The starting design is a 90-residue minibinder set against the ATP-binding protein of a Staphylococcus ABC transporter, possibly just one domain of it.

Target sequence: MQQNPLYNDLTGRENLTFFARIYMRDKEDIKKRVNLCSSMVQLDNDLDKKVEMYSGGMKRRLSLAISFLQNPNILILDEPTVGIDPKLRQTIWKDLTKAKAEDKCIIVTTHVLDEATRCDKLVLMNQGKILATGTPDEVKKQYHTDTIEGVFLNMEG

Starting design: GKPPRILKIMTPKGYLPGNIQKELIKVISKKYGIDKSELIEAIFELFKDEKEAKAELKKFLKELKKEDPELYKELKKAFKDIVEKIEKAQ

The two are predicted to dock like this:
């Protein structure tokens, strides 16, 4: 799933509304969806600013909010927390965990190893190869470590 | 070299529906240069003990044969035992 382009000369609200109209026609449903998705990424107080005024982190959060608009049963997110401060990153993971409880399938790529354990299954990948698969506990046990970082370190030894 | 990447999978039902598998394989293979047959084998190994996952993988292979016969042929050639197990599951 590719990230959608952002329109820098439009506000965050205009960006969200534009993409929501691809999937929805009812004005009130669009308004509700825009407010929900912006709130999930903590952009609700910045929606009326032009995206050209957004920081890189705010642009990432807007892109993430756009991915939520169609309310998909599947989310494939590529490095969704890169460039986002630690507190907001925790909020995003909490919201993704909540989406799982709502019977959604969520697939995330990340290079942040300390975020690797909040999932049902993981795949460790490097240089075009799959190195290990399993639950976080299975992979940590297999490589005799308490951390996913330790798994990569112990693969060498 | 490039830092390692982690694919995190969160699925409430203990399996990946076939349409999700198709999209996952397409995106991850293209983005990270991982062979599609290797990804399919990994998904099978992750969920092989779930009865519903076997049915979804079987459904995925039927659709793959129709939609991407070159990849299906490659899988059959390279991973004959696994493909046959998936197609005969249940």

Binder residues Arg5 to Met10 form a strand that pairs, backbone to backbone, with target segments Ile106 to Thr110 and Asp120 to Met125. The binder's first helix lies against target Ile74, Asp78 and Ile107, and its second against Lys121 and Ile130. All structures and effects here are computed, and none has been confirmed by experiment. Each design is compared with the parent, the best design up to that point.

Problem 1. What does F47Y, in the binder's second helix, do?

Solution. Predicted binding is essentially unchanged. Tyrosine rests against target Lys121 as phenylalanine does, and its hydroxyl finds no partner on the target. The starting design remains the parent.

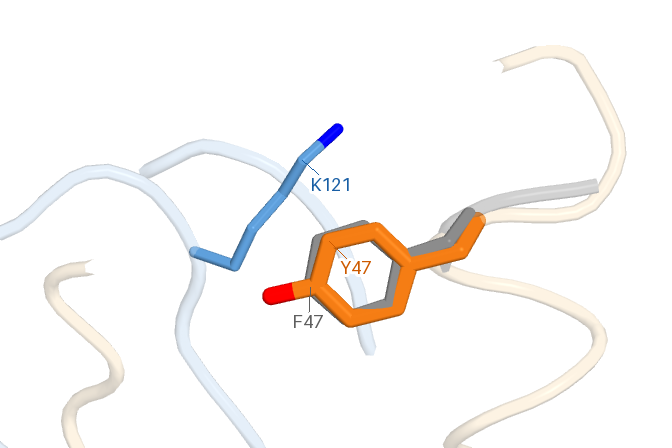
F47Y beside target Lys121, with the old side chain gray, the new one orange and target residues blue. Throughout, dashed lines are the polar contacts of just the one model drawn; the text goes by what most predictions agree on, which may be fewer bonds.

Problem 2. How does the neighboring edit L46T fare?

Solution. It is predicted to diminish binding and is dropped. Leu46 lies against target Lys121, Thr133 and Gly134, and its backbone hydrogen-bonds to Lys121. Shorter, β-branched threonine may fill this spot poorly, but the modelled pose is too uncertain to say which contacts survive.

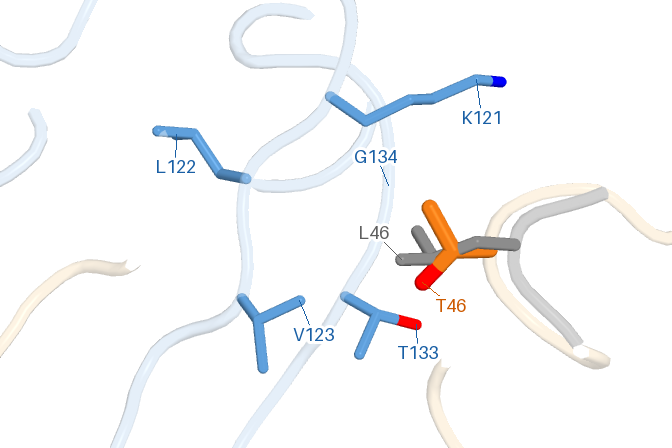
L46T with target Lys121, Thr133 and Gly134.

Problem 3. What follows from combining K8G in the strand with A42P in the second helix?

Solution. Predicted affinity holds about level, so the parent stays. Gly8 keeps the backbone pairing with target Val108 but gives up lysine's contacts with Trp93, Thr110, Glu115, Ala116 and Cys119. Binder Tyr32 also loses its hydrogen bonds. Meanwhile Pro42 settles on target Ile130, and binder Met10 reaches Trp93 and Leu96. Gains may offset losses, though the two edits cannot be judged separately.

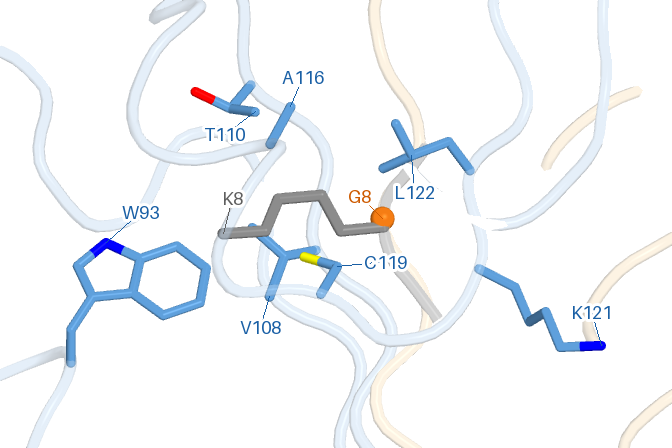
K8G with target Trp93, Val108, Thr110, Ala116 and Cys119.

Problem 4. Does G1I, at the binder's N-terminus, change anything?

Solution. Predicted binding stays much the same, and the edit is not kept. Glycine has no stable contact, and isoleucine only grazes target Gln127, probably burying little surface. Binder Glu38 lets go of target Ile130 at no apparent cost.

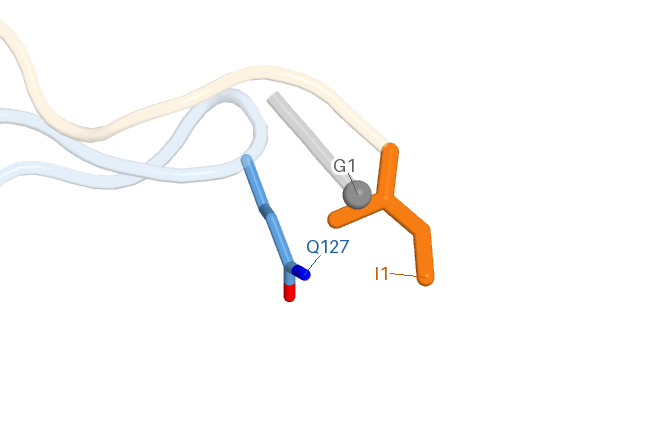
G1I near target Gln127.

Problem 5. What is the effect of I6V, which trims a strand side chain by one carbon?

Solution. Predicted affinity increases, and this design becomes the parent. Valine keeps the backbone bond to target Thr110 and the packing on Ala116 and Leu124, while touching Leu113 and Phe152 less consistently. Elsewhere, binder Glu50 gains a salt bridge with target Lys121. The smaller side chain may let the strand seat more comfortably, though the contacts do not establish this.

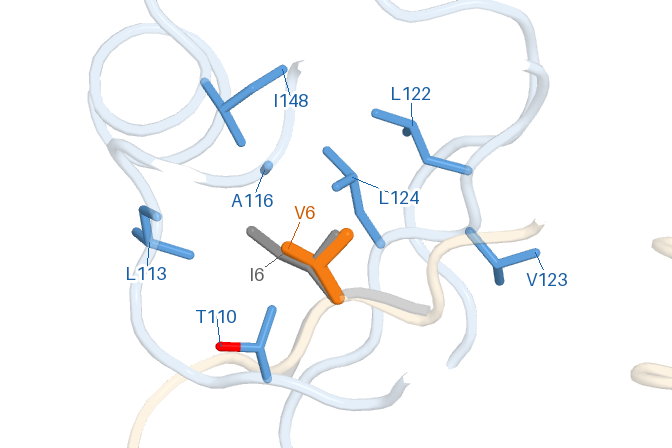
I6V with target Thr110, Leu113, Ala116 and Leu124.

Problem 6. How do R5Q in the strand and I20A in the first helix perform together?

Solution. The pair is predicted to boost binding, and both edits carry forward. Gln5 trades arginine's salt bridge with target Glu79 for a hydrogen bond, stays against His111, and adds packing to its backbone pairing with Met125. Ala20 still touches target Ile74, so isoleucine's bulk seems unnecessary there. This design alone cannot assign the gain to either edit.

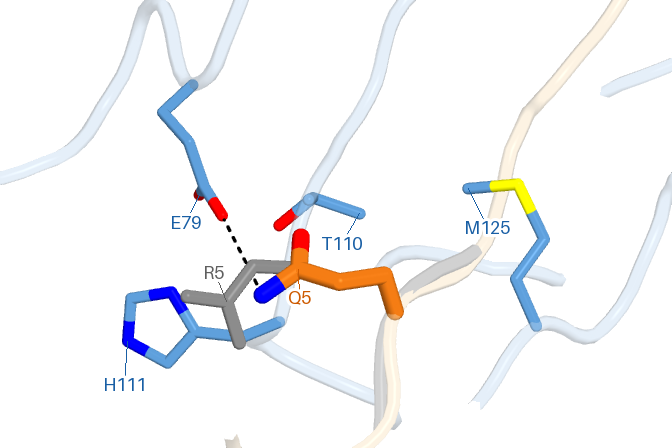
R5Q with target Glu79, His111 and Met125.

Problem 7. What happens with I34L, in the loop after the first helix?

Solution. Predicted affinity hardly moves, and Ile34 stays. Both isomers cover target Met125, Gly128 and Ile130, with leucine also reaching Lys129. This patch appears to accept either hydrophobic shape.

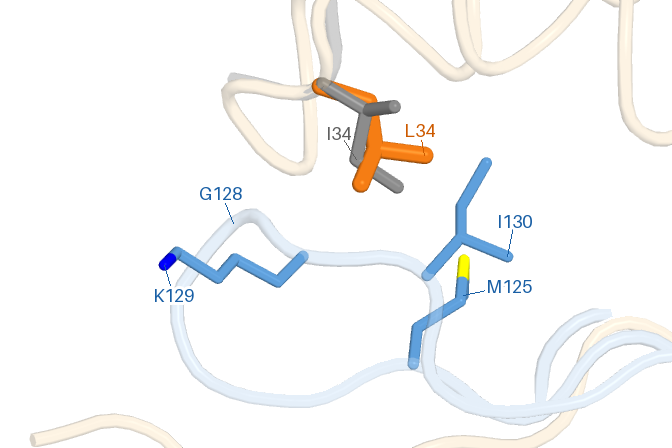
I34L with target Met125, Gly128, Lys129 and Ile130.

Problem 8. What does L7F do in the middle of the strand?

Solution. Predicted binding is far weaker, so Leu7 is retained. Phenylalanine keeps target Val123 and Met125 but exchanges Ile107 for Thr109, and the salt bridge from binder Glu50 to target Lys121 disappears. The rigid ring probably fits badly in a space that suits leucine.

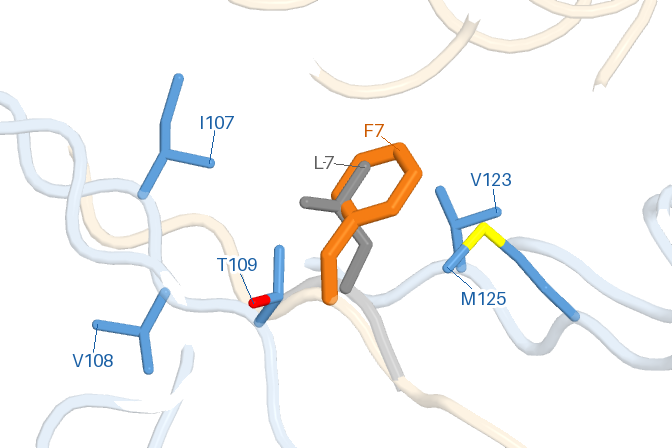
L7F with target Ile107, Thr109, Val123 and Met125.

Problem 9. How does K8M, one step along the strand, compare with the parent?

Solution. Predicted binding is stronger, making this the new parent. Methionine gives up lysine's hydrogen bond to the backbone of target Glu115, keeps Trp93, Ala116 and Cys119, and adds packing on Val108, Thr110 and Arg118. Binder Met10 also gains target Leu96. A long, uncharged side chain plausibly fills this largely nonpolar pocket without the cost of burying a charge.

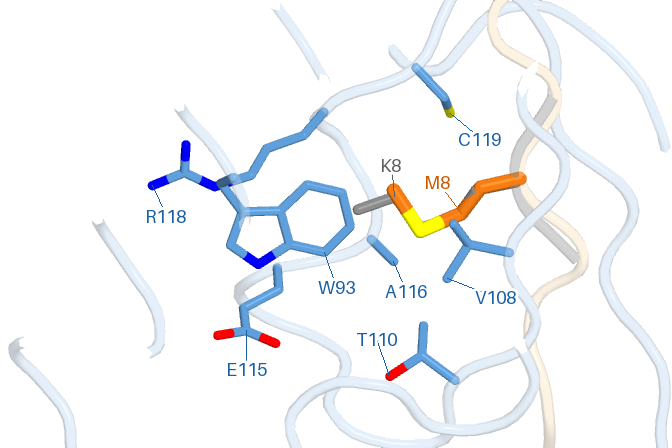
K8M with target Trp93, Val108, Thr110, Glu115, Ala116, Arg118 and Cys119.

Problem 10. What comes of pairing T11Y, just past the strand, with L46H in the second helix?

Solution. Predicted affinity decreases sharply, and neither edit is kept. Tyr11 preserves its backbone bond to target Asp120 and adds packing on Asp120 and Lys121. His46, however, leaves Lys121, Thr133 and Gly134 and merely brushes Glu138, while binder Phe47 also comes off Lys121. Losing leucine is a plausible cause, given L46T, but the bulky tyrosine may share responsibility.

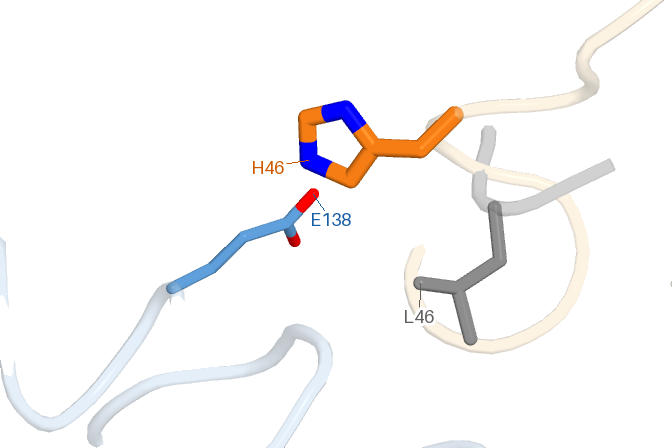
L46H near target Glu138, with the old binder laid onto the new pose.

Problem 11. What does F47Y do in the present parent?

Solution. This time it is predicted to diminish binding, and Phe47 stays. Tyrosine no longer holds a stable target contact, and binder Glu50 loses its packing on target Lys121. Since tyrosine was tolerated earlier, its effect seems to depend on the surrounding design, in a way the contacts do not explain.

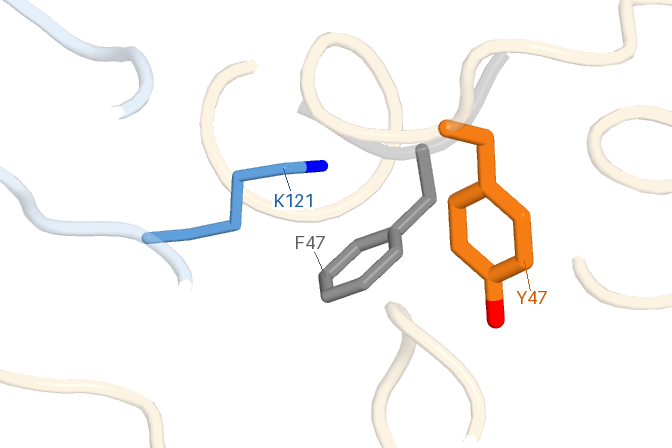
F47Y beside target Lys121.

Problem 12. What is the result of Y32F, which removes a hydroxyl from the first helix?

Solution. Predicted binding is about equal, and the parent stands. The hydrogen bonds to target Asp78 and Thr109 vanish, while the ring still lies on Thr109 and Met125. Those bonds may do little more than replace bonds to water.

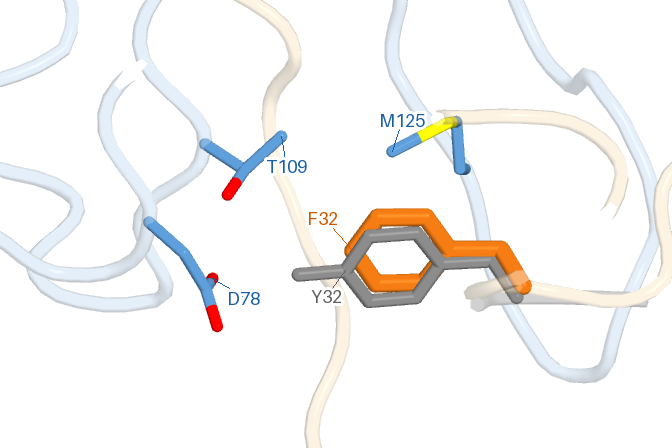
Y32F with target Asp78, Thr109 and Met125.

Problem 13. What happens when Q5R restores the strand's original arginine?

Solution. Predicted affinity is practically unchanged, so Gln5 remains. Arginine recovers the salt bridge with target Glu79, and both residues touch His111 and pair with Met125. The bridge seems to add little. This hints that I20A supplied the earlier gain, although the parent has since acquired Met8.

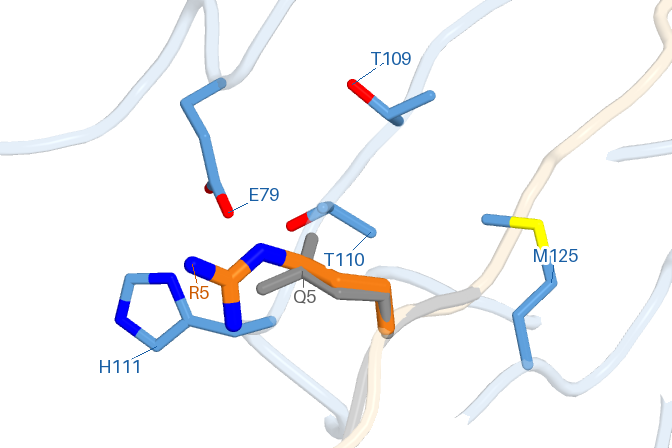
Q5R with target Glu79, His111 and Met125.

Problem 14. How does the strand edit M8A fare?

Solution. Predicted binding is weaker, and Met8 is kept. Alanine retains the backbone pairing and touches target Trp93 and Cys119, but loses the packing on Val108, Thr110, Ala116 and Arg118. It probably leaves the pocket underfilled. Glycine's earlier tie was against lysine, whose charge may have cancelled the benefit of its length.

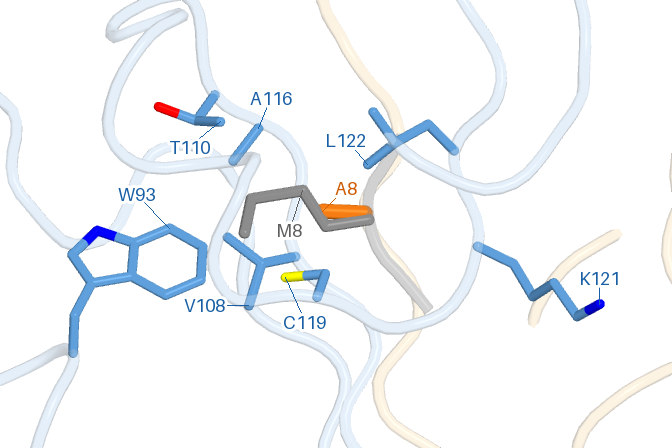
M8A with target Trp93, Val108, Thr110, Ala116 and Cys119.

Problem 15. What do L7I and M10L, both in the strand, do together?

Solution. They are predicted to diminish binding greatly, and both are dropped. The backbone pairing survives, but Ile7 loses target Ile107, Leu10 loses Leu96 and Lys100, and binder Glu50 parts from target Lys121. Either edit could be responsible. Both replacements for Leu7 lose Ile107, which suggests that this contact matters.

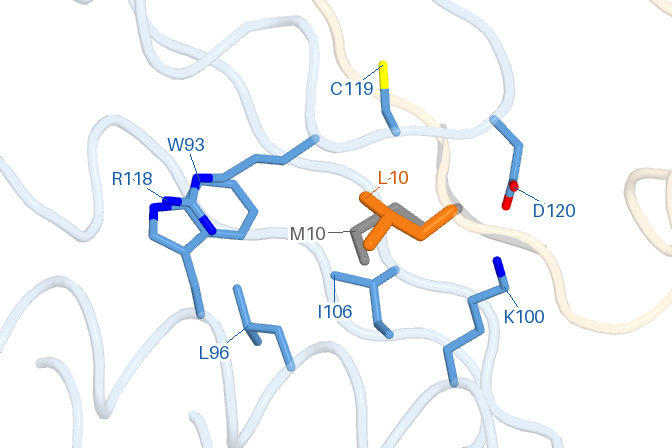
M10L with target Leu96, Lys100, Ile106 and Cys119.

The best design overall is the one from Problem 9, carrying R5Q, I6V, K8M and I20A. Its interface is modelled with confidence, and its predicted binding is far stronger than the starting design's.

Final design: GKPPQVLMIMTPKGYLPGNAQKELIKVISKKYGIDKSELIEAIFELFKDEKEAKAELKKFLKELKKEDPELYKELKKAFKDIVEKIEKAQ

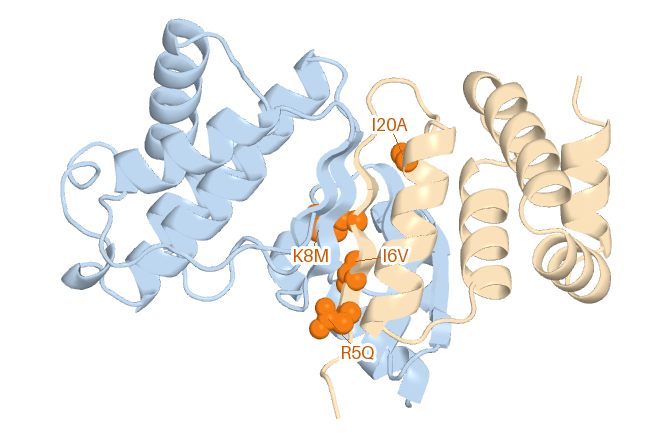
The final complex, with the target pale blue, the binder pale orange and side chains that differ from the start as orange spheres.

Against this target, the predictions favor a paired binder strand with closely fitted hydrophobic side chains. Position 6 prefers valine to isoleucine beside target Ala116 and Leu124. Position 7 does best with leucine, spanning Ile107, Val123 and Met125. Position 8 wants the long, neutral methionine near Trp93 and Cys119. Methionine also appears to suit position 10, though it was never edited alone.

Outside the strand, the predictions favor binder Leu46 and Phe47 against target Lys121, and a small alanine suffices at position 20. Positions 1, 5, 32 and 34 tolerate the alternatives tried, and the polar bonds from positions 5 and 32 add little predicted affinity. The choices to avoid are phenylalanine at 7, lysine or alanine at 8, threonine at 46, tyrosine at 47 in the final background, and the pairs T11Y with L46H and L7I with M10L.